The surface this binder covers is made mostly of loops, with a few strand residues alongside. It offers a tyrosine, a proline, two methionines and a phenylalanine, mixed with asparagines and charged side chains. It belongs to the target, a DUF3347 domain-containing protein from Flavobacteriaceae, and the sequence used here may be a single domain of that protein.

Target sequence: MAMSCKENKQDAQMNTPEEVQKAKEQTPDVADASFVDGMTGKAWNNYLQVRTALVESDAGTVQTVAGNLAESFGEQRAELKSLAQQMADSDDIEKQRELFSQFGQQAENLFKNGLSEGTIYKQYCPMAFNNTGGYWFSDVDEIRNPYFGDRMLKCGSVTETIEK

The binder is an 89-residue minibinder that meets this surface with its second and third helices.

Starting sequence: DYHIDFEGMTLREMFKELLKTIKEMLDRYGGDSPEVRAQIEKKYNDVAIMYNNYRKEKDELDPEEVQQMRDWVVSQHEQLLEILRKHLQ

The two are predicted to dock like this:
Amino acid sequence: MAMSCKENKQDAQMNTPEEVQKAKEQTPDVADASFVDGMTGKAWNNYLQVRTALVESDAGTVQTVAGNLAESFGEQRAELKSLAQQMADSDDIEKQRELFSQFGQQAENLFKNGLSEGTIYKQYCPMAFNNTGGYWFSDVDEIRNPYFGDRMLKCGSVTETIEK
Amino acid sequence: DYHIDFEGMTLREMFKELLKTIKEMLDRYGGDSPEVRAQIEKKYNDVAIMYNNYRKEKDELDPEEVQQMRDWVVSQHEQLLEILRKHLQ
């Protein structure tokens, strides 16, 4: 039933999502997500690096960047700091993925309420964690699954777009 | 009543039959309580997400990925039946 063109063009009386994305790519995009305070911004950038390392299934890099993530937090965020430190202390990619999911769950309101400019995405894969599902956040709408990496890289959907 | 025999079905058939079954269960029991409705709706949404992933990626899925999706569909059906069993007990 679904029809697709080889050129991937969509007929539109208005800009298609693809056309909007192409225009943004041609204009230098400096509108990264900004946060109300430096701790949250630092935590967000380190969080994204952990996600990337998990996508690459690189447990050693996860340890390093999760250590940086843990250092984003002081005593006021002891639970987040502890989860990030546990990721840094583990060399087991599957344990790191479980902790990353827990971290994201605990950090959700920090990221959503802290966003002052730009867009972040809440994403979800129903197959993650023995088929119970797993969420994560991303700076782009493209799905690059941190819970499966290359085994199911594109498993997921954007479930929430948070825009300021 | 809502059991599905997946024996011999393709993955596409499994997704379509499960989505149909969830829809029927939602139509029949979704009005009984907000909790039951939410549980059944979540199953429908999750299965719809994975069906869309399958449709987008089907030409690039290897046999192991296909088997993972088949196992997942079976698991979701079992969970759906458990939701109903608990509701009716």

Every structure and binding outcome below comes from computation, and none has been measured. Each variant is built on the running best, which at first is the starting design.

## Ile49 to Tyr

A colleague asks whether changing the binder's Ile49 to Tyr makes it bind more poorly or more strongly than the running best. What is your opinion? It is predicted to bind far more poorly.

Ile49, on helix 2, rests against the target's Tyr124 and Pro126, whose rings suit a hydrocarbon side chain. With tyrosine there, the binder cannot be placed reliably on the target. The likely reason is that a large ring with a hydroxyl does not reproduce isoleucine's fit. Ile49 stays.

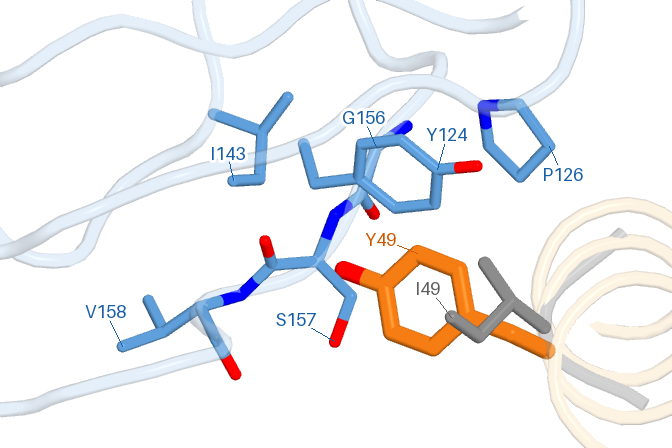
Ile49 to Tyr is laid onto the earlier design's pose near target Tyr124, Pro126 and Ser157, with the old side chain gray, the new one orange and target residues blue. In every panel, a dashed line is a polar contact in that particular model; the text goes by what most predictions agree on, which may be fewer bonds.

## Lys42 to Ala and Glu57 to Asp

Would you call Lys42 to Ala together with Glu57 to Asp beneficial, detrimental or neutral? Detrimental, according to the prediction.

Both positions lie on helix 2. Lys42 donates a hydrogen bond to the target's Tyr124, whereas alanine keeps no lasting contact. Glu57 lies against the target's Lys154, which the shorter aspartate hardly reaches. The binder also moves on the target. Either shortening could be responsible, and neither is kept.

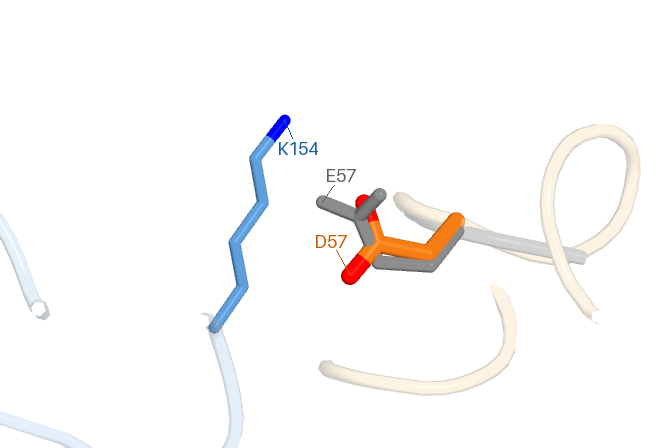
Glu57 to Asp is shown beside target Lys154.

## Ile49 to Asp

Suppose you change Ile49 to Asp. What happens to binding? Predicted binding decreases sharply.

The packing on the target's Tyr124 and Pro126 gives way to a complex with no dependable arrangement. A carboxylate is costly to strip of water, and aspartate probably offers too little nonpolar surface to these rings. The change is dropped.

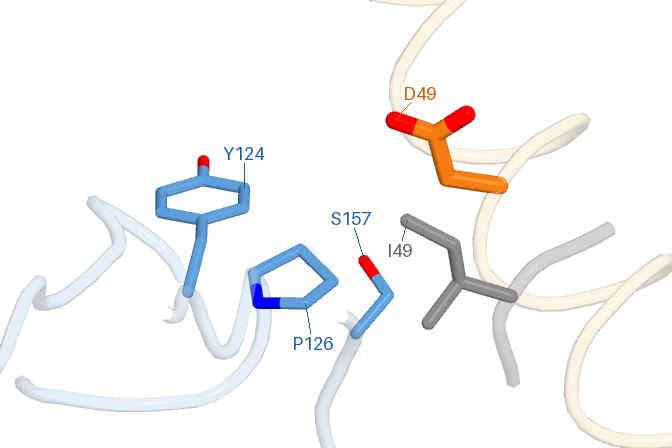
Ile49 to Asp is shown with target Tyr124, Pro126 and Ser157.

## Ile49 to Val

Does the Ile49 to Val variant bind less or more avidly than the running best? Far less avidly, as modelled.

Valine keeps isoleucine's branching and nonpolar character and is only one carbon smaller, yet the binder finds no convincing position. This suggests that packing on the target's Tyr124 and Pro126 depends on exact reach as well as oiliness. Isoleucine remains.

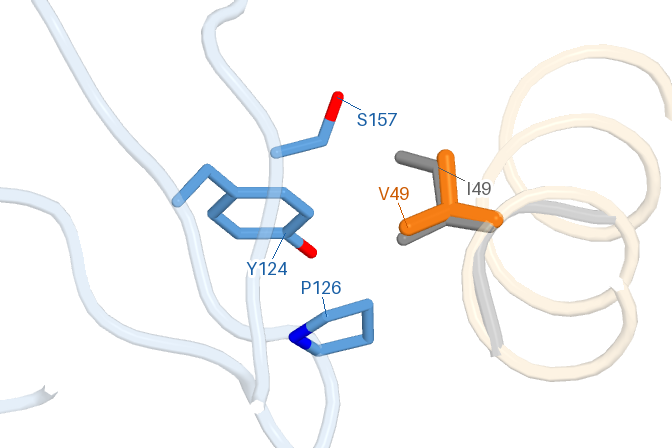
Ile49 to Val is laid onto the earlier pose beside target Tyr124, Pro126 and Ser157.

## Glu65 to Lys

Your colleague wonders whether Glu65 to Lys weakens or strengthens binding. What would you say? It is predicted to weaken it.

Glu65, on helix 3, leans on the target's Arg151 and Met152. Lysine keeps both contacts and adds a hydrogen bond to the backbone of target Asp150. The binder shifts, and its Gln68 settles against Met152. These added contacts do not explain the decline, though a positive charge beside Arg151 may be unfavorable. Lysine is not carried forward.

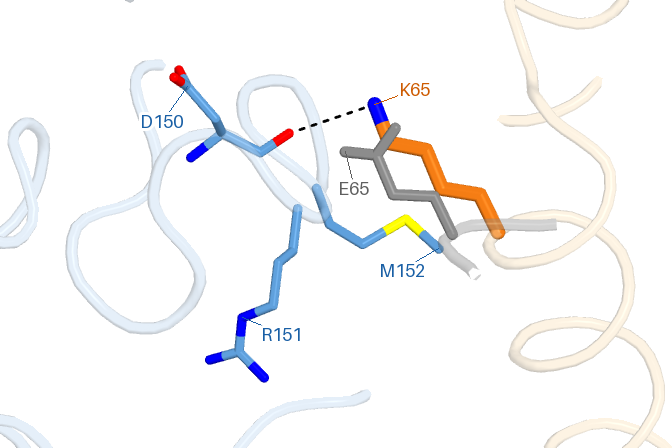
Glu65 to Lys is shown with target Asp150, Arg151 and Met152.

## Trp72 to Leu and Gln76 to Asn

Which word fits Trp72 to Leu combined with Gln76 to Asn: beneficial, detrimental or neutral? The computed effect is strongly detrimental.

On helix 3, Trp72 covers the target's Pro126 and Met127, while Gln76 only grazes target Asn131. With both shortened, the binder has no trustworthy placement. Loss of the broad aromatic face seems the likelier cause, but this variant cannot separate the two changes. Both are discarded.

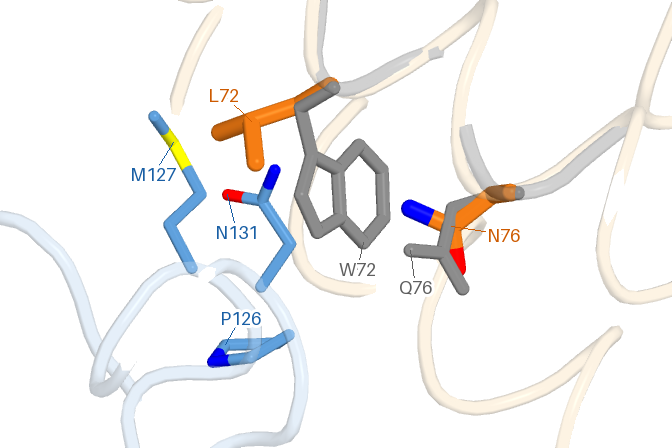
Trp72 to Leu and Gln76 to Asn are laid onto the earlier pose near target Pro126, Met127 and Asn131.

## Asp46 to Leu

If you introduce Asp46 to Leu, what becomes of binding? It is expected to fall steeply.

Asp46, on helix 2, hydrogen bonds to the target's Tyr124 and sits against both that residue and Pro126. Leucine has a similar shape but cannot accept the bond, and the variant's position on the target is uncertain. The tyrosine appears to need a polar partner here, so Asp46 stays.

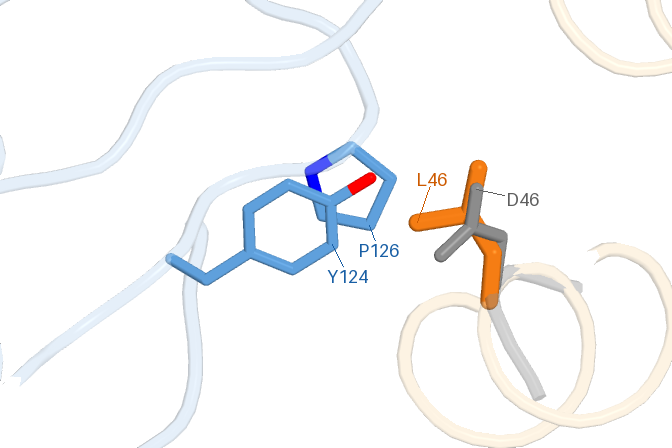
Asp46 to Leu is laid onto the earlier pose beside target Tyr124 and Pro126.

## Ile49 to Asn

Can you tell whether Ile49 to Asn binds less or more avidly than the running best? The prediction is far less avidly.

Once more, a defined contact with the target's Tyr124 and Pro126 is replaced by no reliable complex. Asparagine is neutral, so charge alone cannot account for the losses at this position. Taken together, they point to a need for isoleucine's particular nonpolar shape, and it is retained.

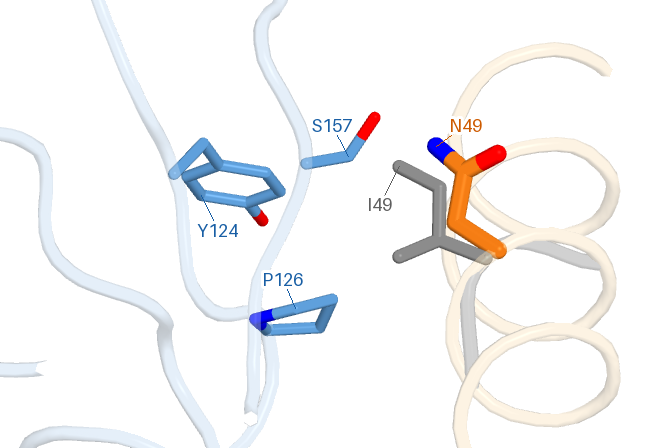
Ile49 to Asn is laid onto the earlier pose with target Tyr124, Pro126 and Ser157.

## Ile49 to Tyr and Glu65 to Trp

A colleague wants your view on Ile49 to Tyr paired with Glu65 to Trp. Is binding poorer or stronger? Modelled binding is far poorer.

The old side chains meet separate parts of the target, Ile49 at Tyr124 and Pro126, and Glu65 at Arg151 and Met152. No new contacts can be assigned with confidence. Since Tyr49 alone already causes a large predicted loss, we learn only that Trp65 does not rescue it. Neither is kept.

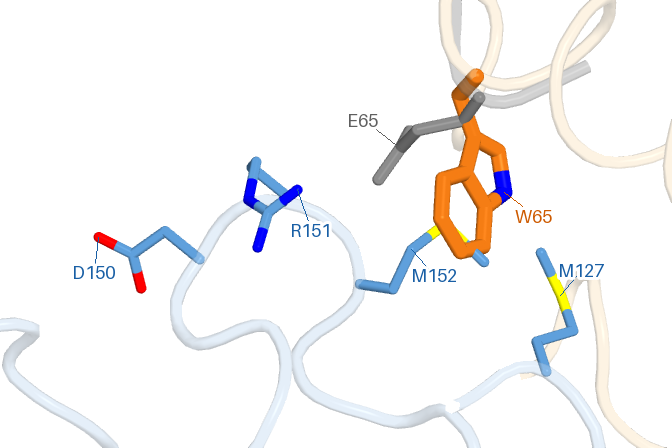
Glu65 to Trp is laid onto the earlier pose near target Met127, Asp150, Arg151 and Met152.

## Gln68 to Met

Is Gln68 to Met beneficial, detrimental or neutral? It is predicted to be strongly beneficial.

Gln68, on helix 3, only skims the target's Met127, Phe148 and Met152. Methionine nestles against all of them, and the binder adjusts its position. A flexible thioether of about the same length plausibly suits this nonpolar patch much better than an amide that prefers water. This variant becomes the running best.

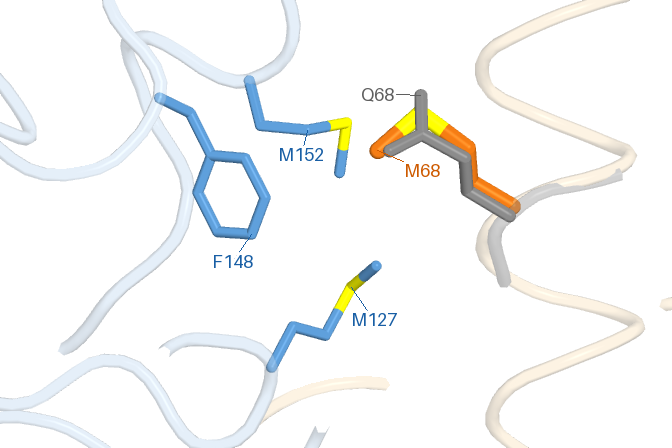
Gln68 to Met is shown with target Met127, Phe148 and Met152.

## Trp72 to Phe

Say you now change Trp72 to Phe. How does binding respond? Computed binding increases.

In the running best, Trp72 touches the target's Met127 and Asn131. Phenylalanine holds both and also reaches Pro126. Elsewhere, the binder's Gln76 gains a hydrogen bond to the Asn131 backbone, while its Glu57 stops packing against target Lys154. The smaller ring may seat more neatly while preserving an aromatic face. Phe72 joins Met68 in the running best.

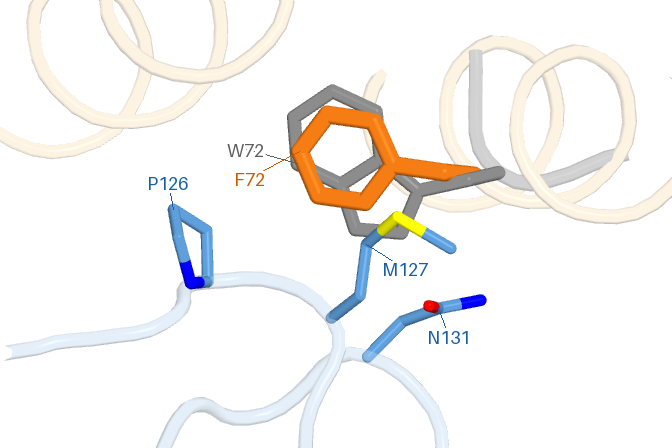
Trp72 to Phe is shown with target Pro126, Met127 and Asn131.

## Glu65 to Asp

Would the Glu65 to Asp variant bind less or more avidly than the running best? About equally avidly, by prediction.

Aspartate keeps glutamate's contact with the target's Met152 and forms a salt bridge with Arg151, which the binder's Glu64 now touches too. Meanwhile, binder Glu57 loses its salt bridge to target Lys154. The gains and the loss may roughly cancel, and the running best is unchanged.

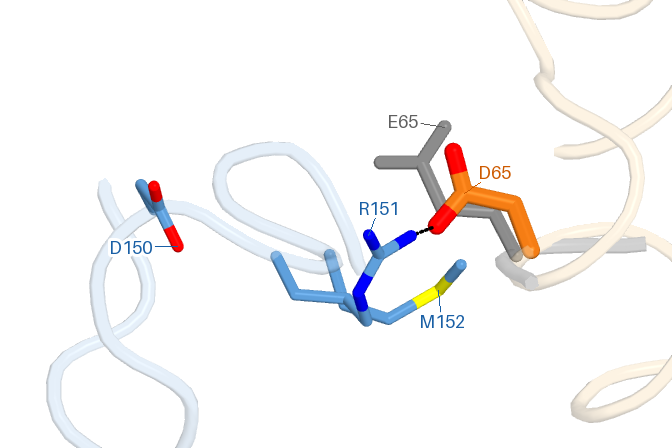
Glu65 to Asp is shown with target Asp150, Arg151 and Met152.

## Asn53 to His

How would you answer a colleague who asks whether Asn53 to His binds more poorly or more strongly? It is expected to bind more poorly.

Asn53, on helix 2, hydrogen bonds to the backbone of the target's Gly156. Histidine instead lies against Lys154 and Cys155. The binder's Glu57 also loses its salt bridge to Lys154, while its Glu64 gains contact with target Arg151. The new packing apparently does not repay the lost polar bonds, and Asn53 stays.

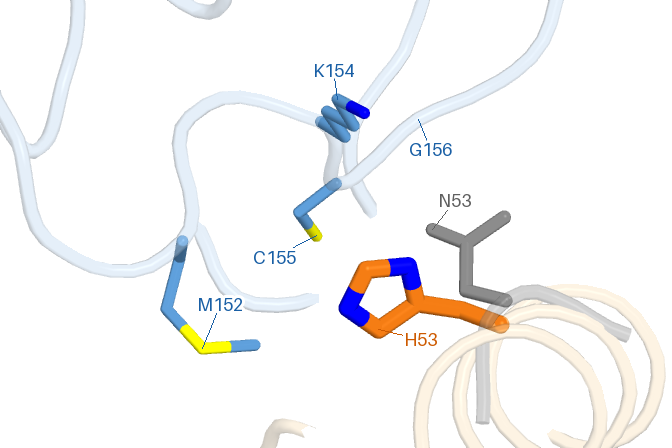
Asn53 to His is shown with target Met152, Lys154, Cys155 and Gly156.

## Glu65 to Gln and Gln79 to Met

How would you class Glu65 to Gln together with Gln79 to Met: beneficial, detrimental or neutral? Beneficial, as computed.

Gln65 stays against the target's Met152 and adds a hydrogen bond to the Arg151 backbone. An amide can donate such a bond, which a carboxylate cannot. Farther along helix 3, Gln79 brushes target Asn131, and methionine makes similarly faint contact with Asn130, Asn131 and Thr132. The new bond is a possible explanation, but neither change is tested alone. Both enter the running best.

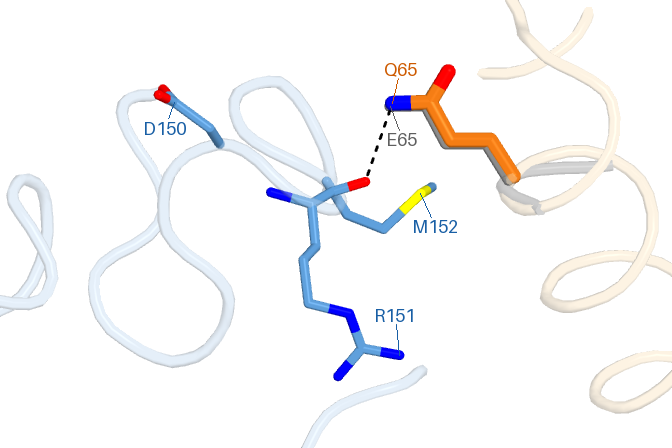
Glu65 to Gln is shown with target Asp150, Arg151 and Met152.

## Met79 to Lys and Leu81 to Gln

What happens to binding if you introduce Met79 to Lys and Leu81 to Gln? Predicted binding stays about where it is.

Lys79 replaces methionine's glancing contacts with a hydrogen bond to the backbone of the target's Asn131. The binder's Ser75, however, trades its own hydrogen bond to Asn131 for simple packing, which may offset that gain. Position 81, also on helix 3, makes no persistent target contact with either side chain. Neither change is adopted.

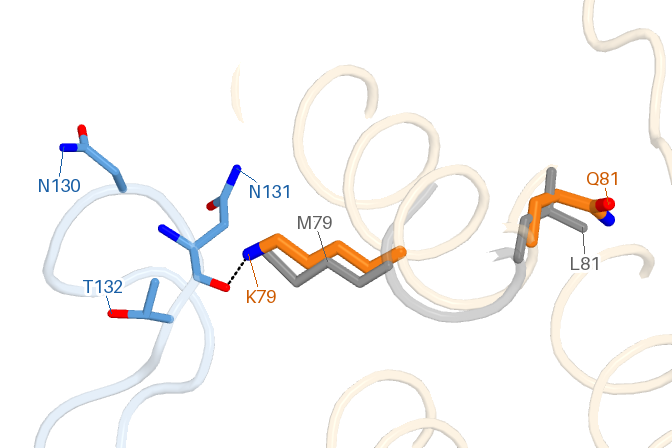
Met79 to Lys and Leu81 to Gln are shown with target Asn130, Asn131 and Thr132.

## Phe72 to Thr

Do you expect Phe72 to Thr to bind less or more avidly than the running best? Far less avidly, the prediction says.

Threonine still touches the target's Met127 and Asn131, and even hydrogen bonds to the latter, but it loses Pro126. The binder's Met50 also leaves target Cys155, and its Glu64 loses a salt bridge with Arg151. New packing by binder Glu57 on Lys154 and binder Met79 on Asn131 seems too little compensation. A small polar side chain probably cannot cover the surface that a ring does, so Phe72 stays.

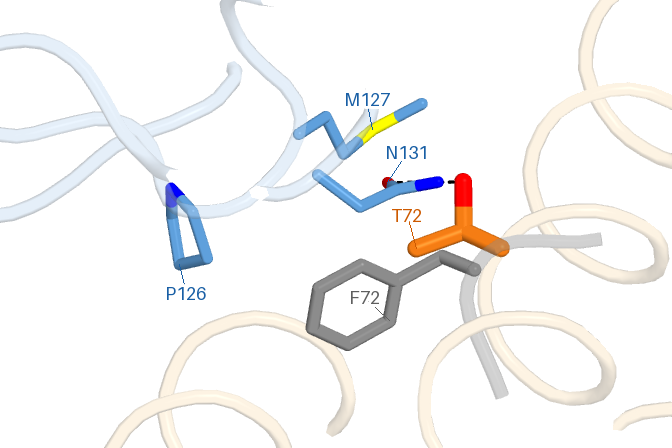
Phe72 to Thr is shown with target Pro126, Met127 and Asn131.

## What the target asks of a binder

The best design overall carries Glu65 to Gln, Gln68 to Met, Trp72 to Phe and Gln79 to Met. It is predicted to bind far better than the start, and its interface is modelled with confidence.

Final sequence: DYHIDFEGMTLREMFKELLKTIKEMLDRYGGDSPEVRAQIEKKYNDVAIMYNNYRKEKDELDPEQVQMMRDFVVSQHEMLLEILRKHLQ

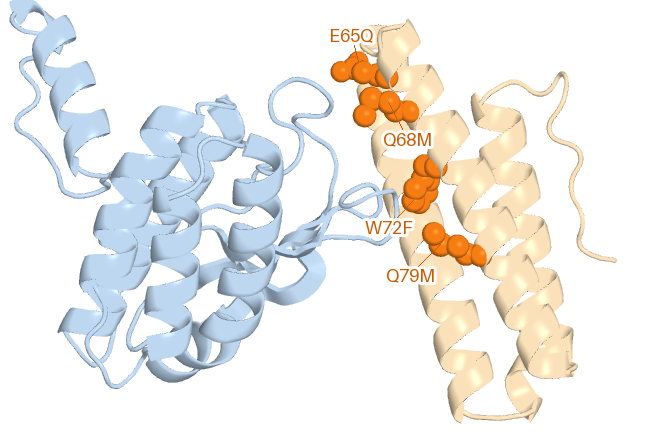
The whole final complex shows the target in pale blue and the binder in pale orange, with side chains that differ from the start as orange spheres.

On helix 2, the predictions favor Ile49 against the target's Tyr124 and Pro126, with Asp46 hydrogen bonding to that tyrosine and Asn53 to the backbone of target Gly156. The binder's Lys42 also bonds to Tyr124, and its Met50 covers Pro126, Met127 and Cys155, though no variant isolates either contribution.

On helix 3, they favor methionine at 68 for the target's Met127, Phe148 and Met152, and an aromatic ring at 72, with phenylalanine ahead of tryptophan. Polar contacts flank this core: binder Glu64 and Gln65 engage target Arg151, while binder Ser75 and Gln76 engage target Asn131. Positions 65 and 79 accept some variety.

The predictions argue against replacing Ile49, even with valine, and against leucine at 46, histidine at 53, lysine at 65 or threonine at 72. They favor a close nonpolar fit with the existing polar anchors intact, and an extra hydrogen bond does not by itself ensure a better design.